User: A tryptophan sits in the opening strand of my target, the bacterial tRNA threonylcarbamoyladenosine biosynthesis protein TsaE. What does it take to bind around it?

The target sequence is: MEWTSNSPDETRFLGTQLLRDFPELKVICLYGSLGSGKTCFVKGIGEALGIEAGLIKSPTFTHLFEYQTKVRILYHFDFYRQEELGSFDWDWWNELLGRDNDLLVVEWADRIFSYLPENRLDVRFISGKNQERKLEFKFLP

The starting minibinder is: VRFRSAEEAEAALERFLNRIERFFERAENGPDDASDEEFYREFDPSLRRIFLRVVAERRRRRAR

Computed backbone of the complex, before any changes:
């Protein structure tokens, strides 16, 4: 399913609405180039969880930010930098996948394709002309 | 999230995106924002501000 977003605020708003329709969602994988709107979408998701949007930052340099909320922990991963994957704790990753109260949002998820769970939402960000961004949504399976 | 088929998953996504489009259509085509005050009371104040900016931009795009 596709959505054409015409602004960062539209992308952010879409993120705010996602968990209303899919409250059991556990893993969200984001794909797209730098500046394609992935972090704006995550800001929206965080706002739905009660996290101030200014606190949500791209984890490109830190690889991970954790945000504790009243209901669940938001784990915001970014796997852009592949050179550190060899030291990444995949046992811990699998533990997170098994927890009930965690929400995992993964940027650059194609870097870790073999470690992604089958049950997930994929969102592809495709830059268009001007400020247009196409978001392609797919549940697996 | 559990779906019995790819068709069920796509239908769920379609319902989600259609709900969002109906929000924007209602706000864009409303006679005046005053009549929409009841609609906006259900939003968190920060979400309302974002929503209204998006509506204004969509109206400008339609006017082109």
């Amino acid at each position: 399913m596709e959505w054409t977003s015409n602004s960062p605020d539209e992308t952010r708003f879409l993120g705010t609405q996602l968990l209303r329709d899919f409250p059991e969602l556990k893993v969200i994988c984001l794909y797209g180039s730098l500046g394609s709107g992935k972090t704006c979408f995550v800001k929206g998701i965080g706002e739905a969880l009660g996290i101030e949007a200014g606190l949500i930052k791209s984890p490109t340099f830190t690889h991970l930010f954790e945000y504790q909320t009243k209901v669940r922990i938001l784990y915001h991963f970014d796997f852009y930098r592949q050179e550190e994957l060899g030291s990444f704790d995949w046992d811990w990753w699998n533990e997170l996948l098994g927890r009930d109260n965690d929400l995992l949002v993964v940027e650059w998820a194609d870097r870790i394709f073999s470690y992604l769970p089958e049950n997930r939402l994929d969102v592809r960000f495709i830059s268009g002309k001007n400020q247009e961004r196409k978001l392609e949504f797919k549940f697996l399976p | 999230v559990r779906f019995r088929s790819a068709e069920e998953a796509e239908a769920a996504l379609e319902r989600f995106l259609n709900r969002i489009e109906r929000f924007f259509e209602r706000a864009e085509n409303g006679p005046d924002d005053a009549s929409d005050e009841e609609f906006y009371r259900e939003f968190d104040p920060s979400l309302r501000r974002i929503f209204l900016r998006v509506v204004a931009e969509r109206r400008r795009r339609r006017a082109r």

Advisor: The site spans that strand, a neighbouring helix and the target's last strand, which the binder meets mainly with its first and third helices. Structures and outcomes here are computed rather than measured, with each substitution's effect inferred from the predicted interface.

User: Is I20M harmful or helpful?

Advisor: Harmful, the prediction says, so the starting design remains the running best. In the binder's first helix, methionine touches the same target residues as isoleucine: W3, F13, L14 and Q17. Its flexibility may be a cost, but those contacts don't explain the drop.

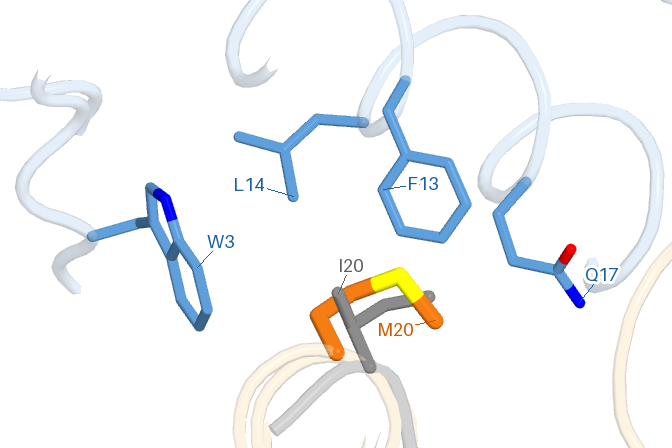
I20M is shown by target W3, F13, L14 and Q17, with the old side chain gray, the new one orange and the target's residues blue. Only one of the repeated predictions is pictured each time, with dashes for its possible hydrogen bonds; the discussion ignores those that don't recur across predictions.

User: Does the A9P variant outperform the running best at binding?

Advisor: No, they are predicted to perform alike, and it is dropped. Alanine in the first helix only grazes target F139. Proline rests against it, but binder V1 loses its own contact with that ring, perhaps cancelling the gain.

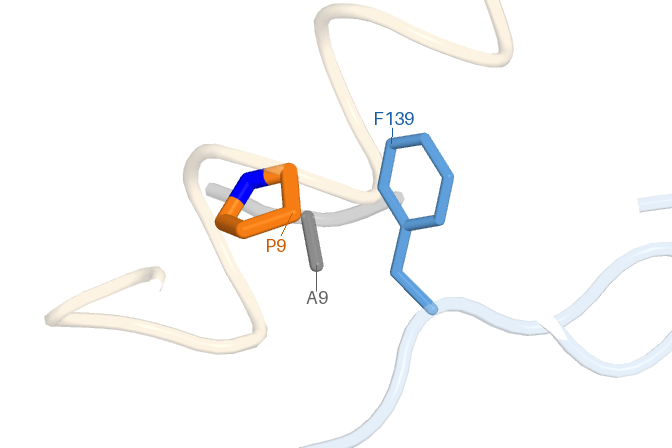
A9P is shown beside target F139.

User: Should I expect R58Y to leave binding to the target intact, or change it?

Advisor: Expect a change for the worse. The arginine, in the third helix, forms a salt bridge with target E10. Uncharged tyrosine finds no lasting contact, so losing that charge pair is the likely cost.

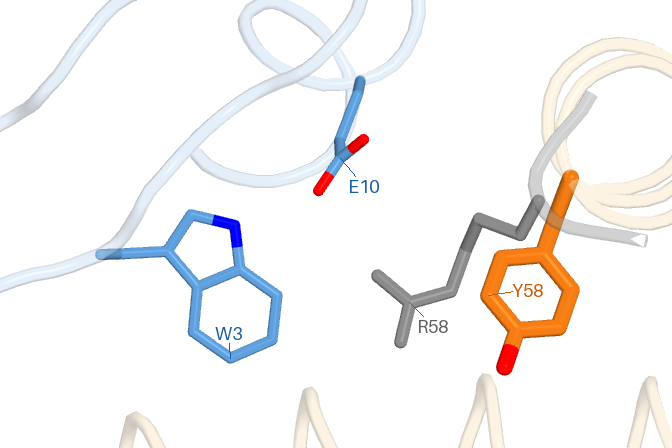
R58Y is shown with target W3 and E10.

User: Is A12L harmful or helpful?

Advisor: Neither, by the prediction, so alanine stays. Both side chains lean on target F22 from the first helix, and leucine's extra bulk reaches no new partner.

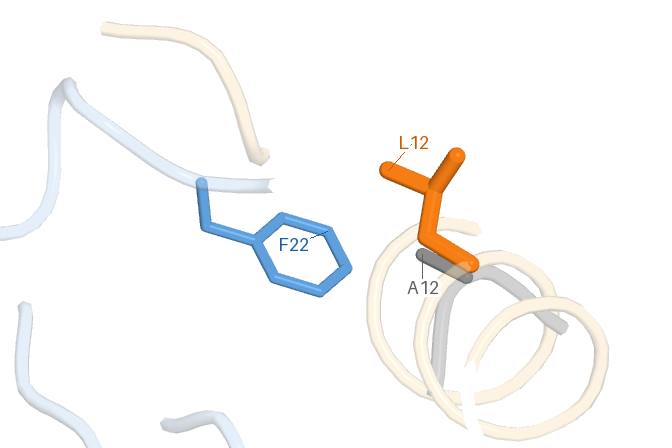
A12L is shown next to target F22.

User: Does a variant with L13F and V54Y outperform the running best?

Advisor: No, it is predicted to underperform. In the first helix, L13 nestles among target M1, F22, F137, K138 and F139; phenylalanine gives up K138 and reaches L18 and L121. In the third, tyrosine trades valine's packing on target D9 and E10 for a hydrogen bond to S7. Either larger ring could be responsible.

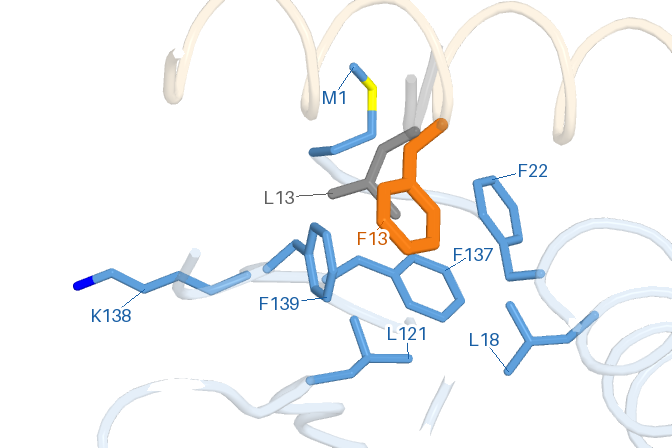
L13F is shown among target M1, L18, F22, L121, F137, K138 and F139.

User: Should I expect I20T to leave binding intact, or change it?

Advisor: Expect it to stay intact, with no gain to carry forward. Threonine keeps target W3 and F13 while letting go of L14 and Q17. Since methionine keeps them all and fares worse, the branched shape that threonine shares with isoleucine may matter more than reach.

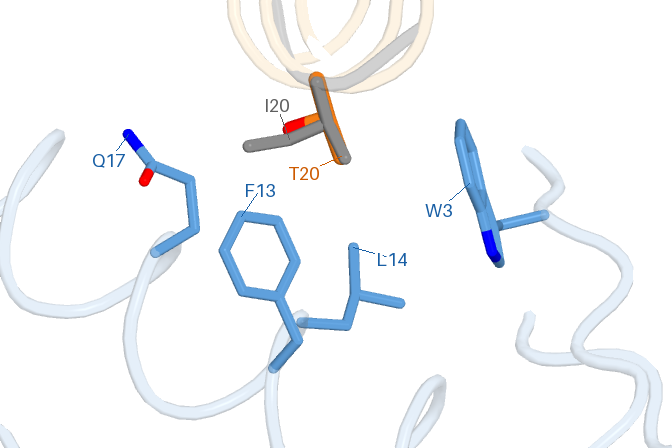
I20T is shown with target W3, F13, L14 and Q17.

User: Is V1A harmful or helpful?

Advisor: Neither, as modelled, so it is set aside. At the binder's tip, valine lies against target E24, L25 and F139 and makes a backbone hydrogen bond to N119. Alanine only brushes this area, suggesting that valine's grip is dispensable.

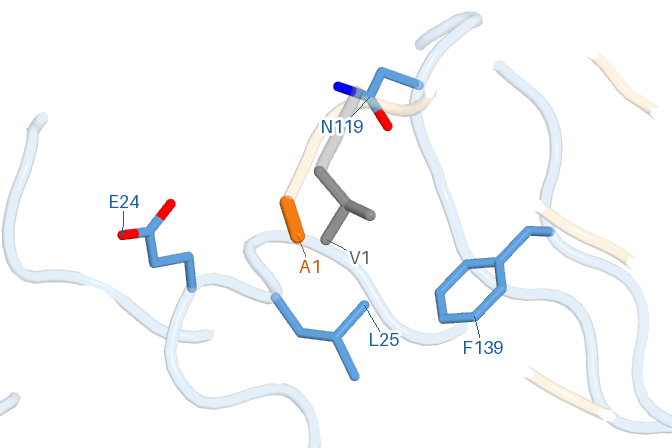
V1A is shown near target E24, L25, N119 and F139.

User: Does the variant with F16Y and F51E outperform the running best?

Advisor: No, its predicted binding is poorer. In the first helix, tyrosine keeps phenylalanine's contacts with target Q17, L18, D21 and F22, adding F137 and a hydrogen bond to the backbone of L14. In the third, glutamate still touches target F13, but replaces an aromatic partner with a charge. Burying either polar group could be costly, and their effects can't be separated.

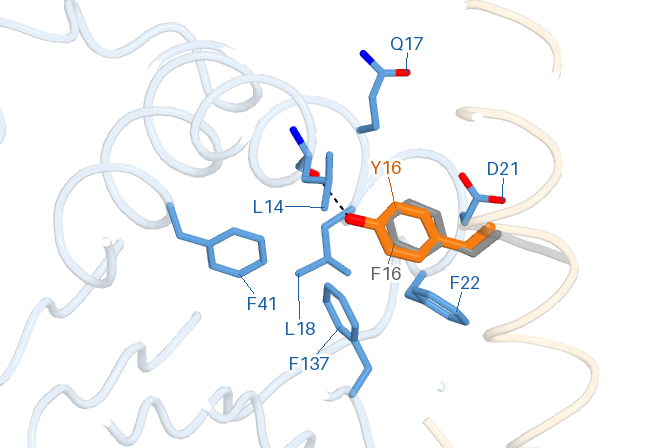
F16Y is shown with target L14, Q17, L18, D21, F22, F41 and F137.

User: Should I expect L17W with R61H to leave binding intact, or change it?

Advisor: Intact is the prediction, and neither is kept. Tryptophan in the first helix covers target M1, W3 and F137, just as leucine does. Histidine, late in the third helix, loses arginine's contact with target N6. Both appear tolerated, unless their effects offset each other.

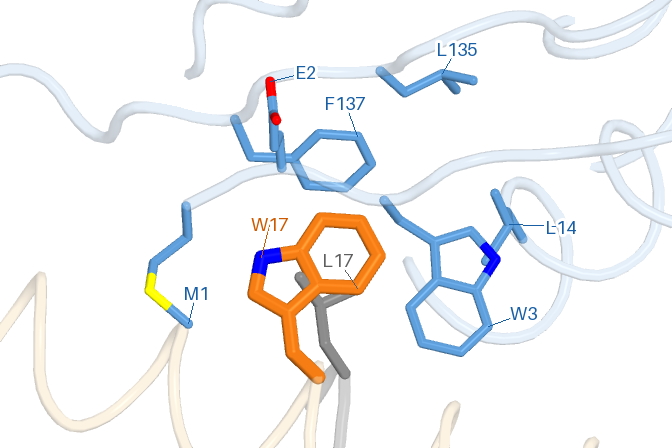
L17W is shown with target M1, E2, W3, L14, L135 and F137.

User: Is F43L harmful or helpful?

Advisor: Harmful, going by the prediction. From the loop before the binder's third helix, either residue touches target F13. An aromatic ring may cover F13 better or brace the loop, though the contacts alone don't settle it.

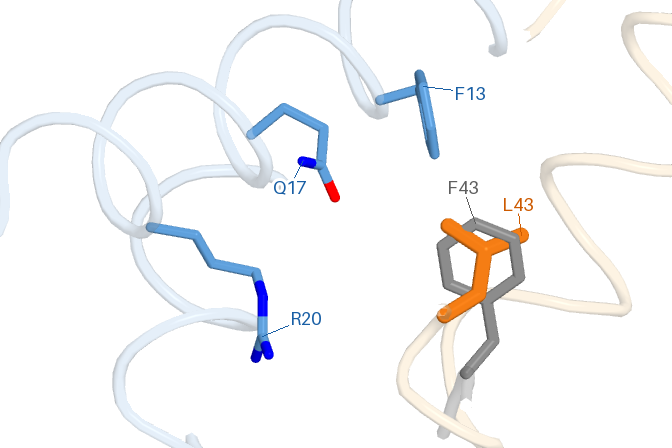
F43L is shown with target F13, Q17 and R20.

User: Does the V1S variant outperform the running best?

Advisor: Yes, it is predicted to outperform, and it becomes the running best. Serine gives up valine's contacts and merely skims target P141, while binder R2 gains a salt bridge with target E24 and binder F3 meets target F22. A polar tip may let its neighbours settle differently. Alanine also releases the tip without a gain, so smallness alone seems insufficient.

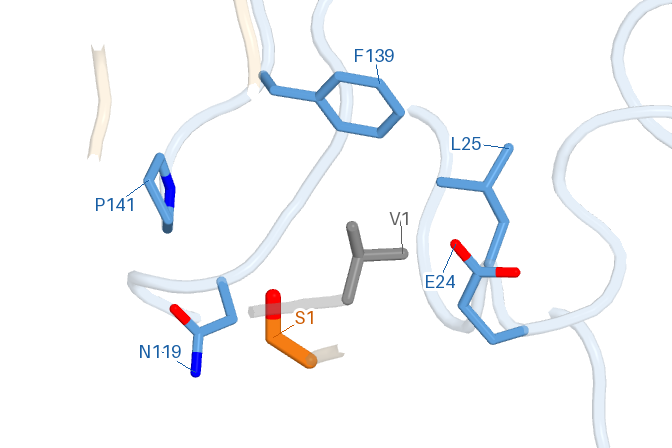
V1S is shown with target E24, L25, N119, F139 and P141.

User: Should I expect F16L with L47D to leave binding intact, or change it?

Advisor: Expect a change for the better; both join V1S in the running best. Leucine at 16 keeps target Q17 and D21 but releases L14, L18 and F22. At 47, in the third helix, aspartate swaps leucine's packing on target F13 and T16 for a hydrogen bond to Q17 and a salt bridge with R20, a natural match for that polar edge. Binder A6 and E10 also reach target F139, while the salt bridge from binder R2 disappears. Neither substitution can be credited alone.

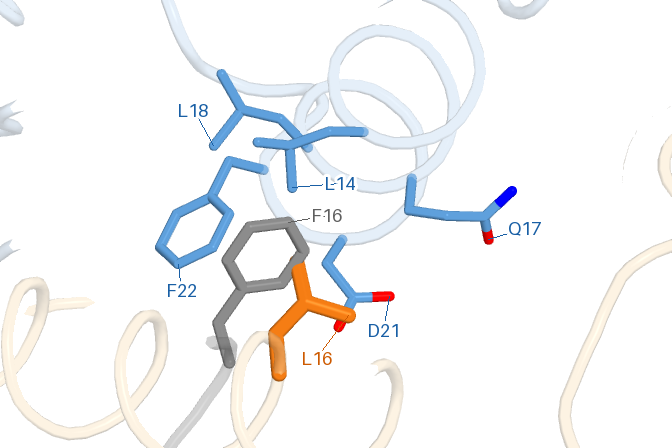
F16L is shown with target L14, Q17, L18, D21 and F22.

User: Is A9P together with I20M harmful or helpful?

Advisor: Very harmful, the prediction suggests. In the running best, binder A9 touches target F139 and binder I20 touches target W3, F13 and Q17, but this variant has no reliable bound structure to compare. Methionine's earlier setback makes it a suspect, though proline might also strain the helix in this newer design.

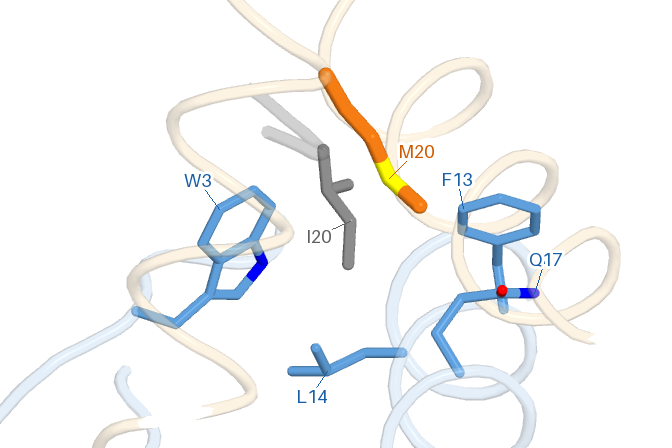
I20M is shown with target W3, F13, L14 and Q17, with the variant overlaid on the earlier design's pose.

User: Does the R53K variant outperform the running best?

Advisor: No, predicted binding is similar, so arginine stays. Lysine preserves the third helix's salt bridge with target D9 and no longer sits close to the like-charged target R12. Either positive side chain seems to serve.

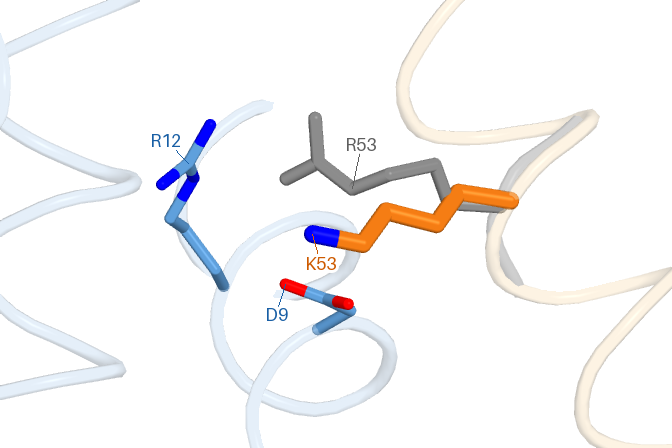
R53K is shown beside target D9 and R12.

User: Should I expect A9Y to leave binding intact, or change it?

Advisor: Expect a large change for the worse. Tyrosine keeps target F139, adds F22 and E24, and hydrogen-bonds to E24, yet binder A6 and E10 lose F139. The big ring may prop this end of the helix away, which would fit compact proline being tolerated alone earlier.

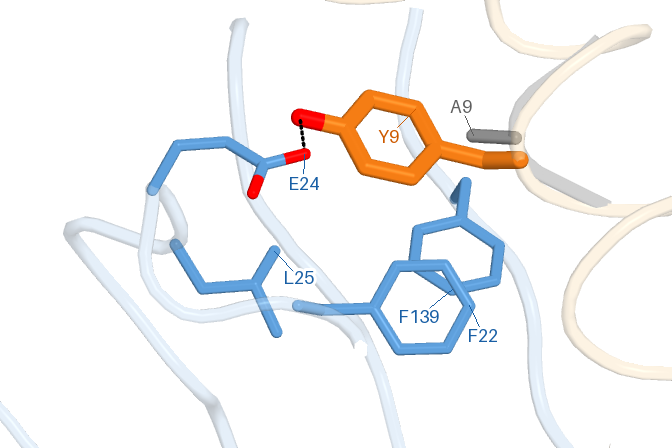
A9Y is shown with target F22, E24, L25 and F139.

User: Is I50L with R60A harmful or helpful?

Advisor: Neither, in the prediction, so the running best stands. Both lie in the third helix. Leucine matches isoleucine's packing on target D9, R12 and F13, probably because it is similar in size, and position 60 has no stable target contact as arginine or alanine.

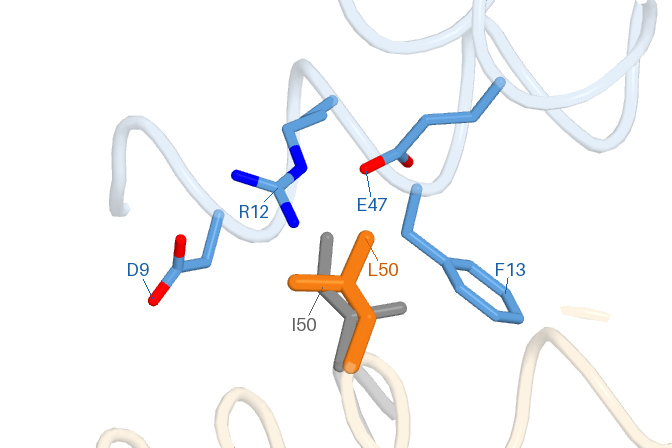
I50L is shown with target D9, R12, F13 and E47.

User: Does the variant with F3R and R53K outperform the running best?

Advisor: No, it is predicted to underperform badly, and yields no trustworthy bound structure. R53K alone keeps its bridge to target D9 and changes little, which points to F3R or the combination. Binder F3, in the opening loop, has no steady hold on the target in the running best, so contacts don't explain this; its ring may support the binder's own fold.

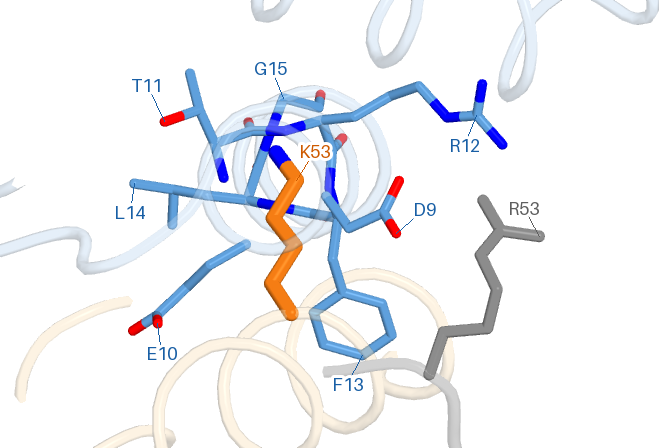
R53K is shown with target D9, E10, T11, R12, F13, L14 and G15, with the variant overlaid on the earlier design's pose.

User: Should I expect I50A with R58M to leave binding intact, or change it?

Advisor: Expect a change for the worse. Alanine loses isoleucine's packing on target D9 and R12 and only grazes F13 and E47. Methionine touches target E10 but cannot form arginine's salt bridge. That echoes R58Y, although the gap at position 50 may contribute too.

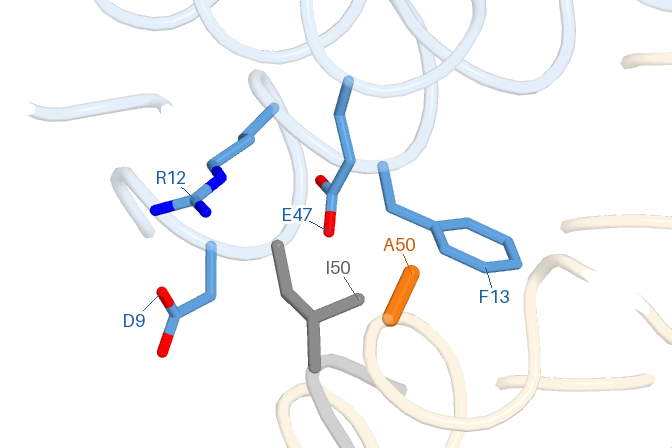
I50A is shown with target D9, R12, F13 and E47.

User: Which design comes out best overall?

Advisor: The one carrying V1S, F16L and L47D, which is predicted to bind far better than the starting design.

Its sequence is: SRFRSAEEAEAALERLLNRIERFFERAENGPDDASDEEFYREFDPSDRRIFLRVVAERRRRRAR

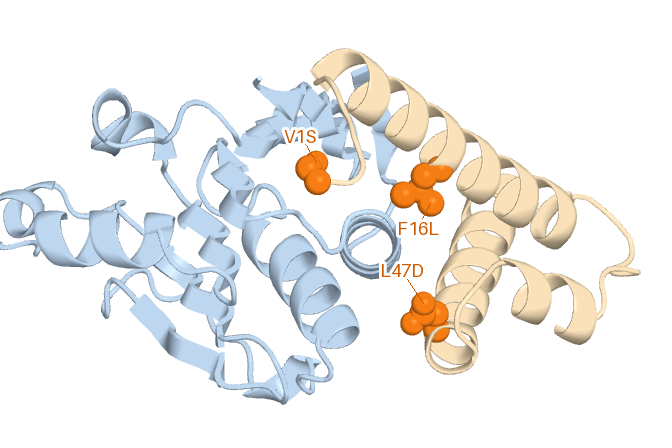
The whole final complex is shown with the target pale blue, the binder pale orange and the side chains that differ from the start as orange spheres.

User: So what does this target want from a binder?

Advisor: The predictions favor hydrophobic cover with matched charges around it. Binder L13 and L17 cover the patch formed by target M1, W3, F22, F137 and F139. Target F13 is surrounded by binder I20, F24, F43, I50 and F51. A branched residue suits position 20, phenylalanine suits 43, and either isoleucine or leucine fits 50.

At the edges, they favor arginine or lysine at binder 53 for target D9, and arginine at 58 for target E10. Aspartate at 47, facing target Q17 and R20, is favored together with leucine at 16. Serine is preferred at position 1, a small residue at 9, and the existing phenylalanine probably at 3.

They argue against tyrosine at binder 9, methionine at 20, leucine at 43, arginine at 3 and losing the charge at 58. The pairs L13F with V54Y and F16Y with F51E are also best avoided: on this surface, touching more target residues is no guarantee of better predicted binding.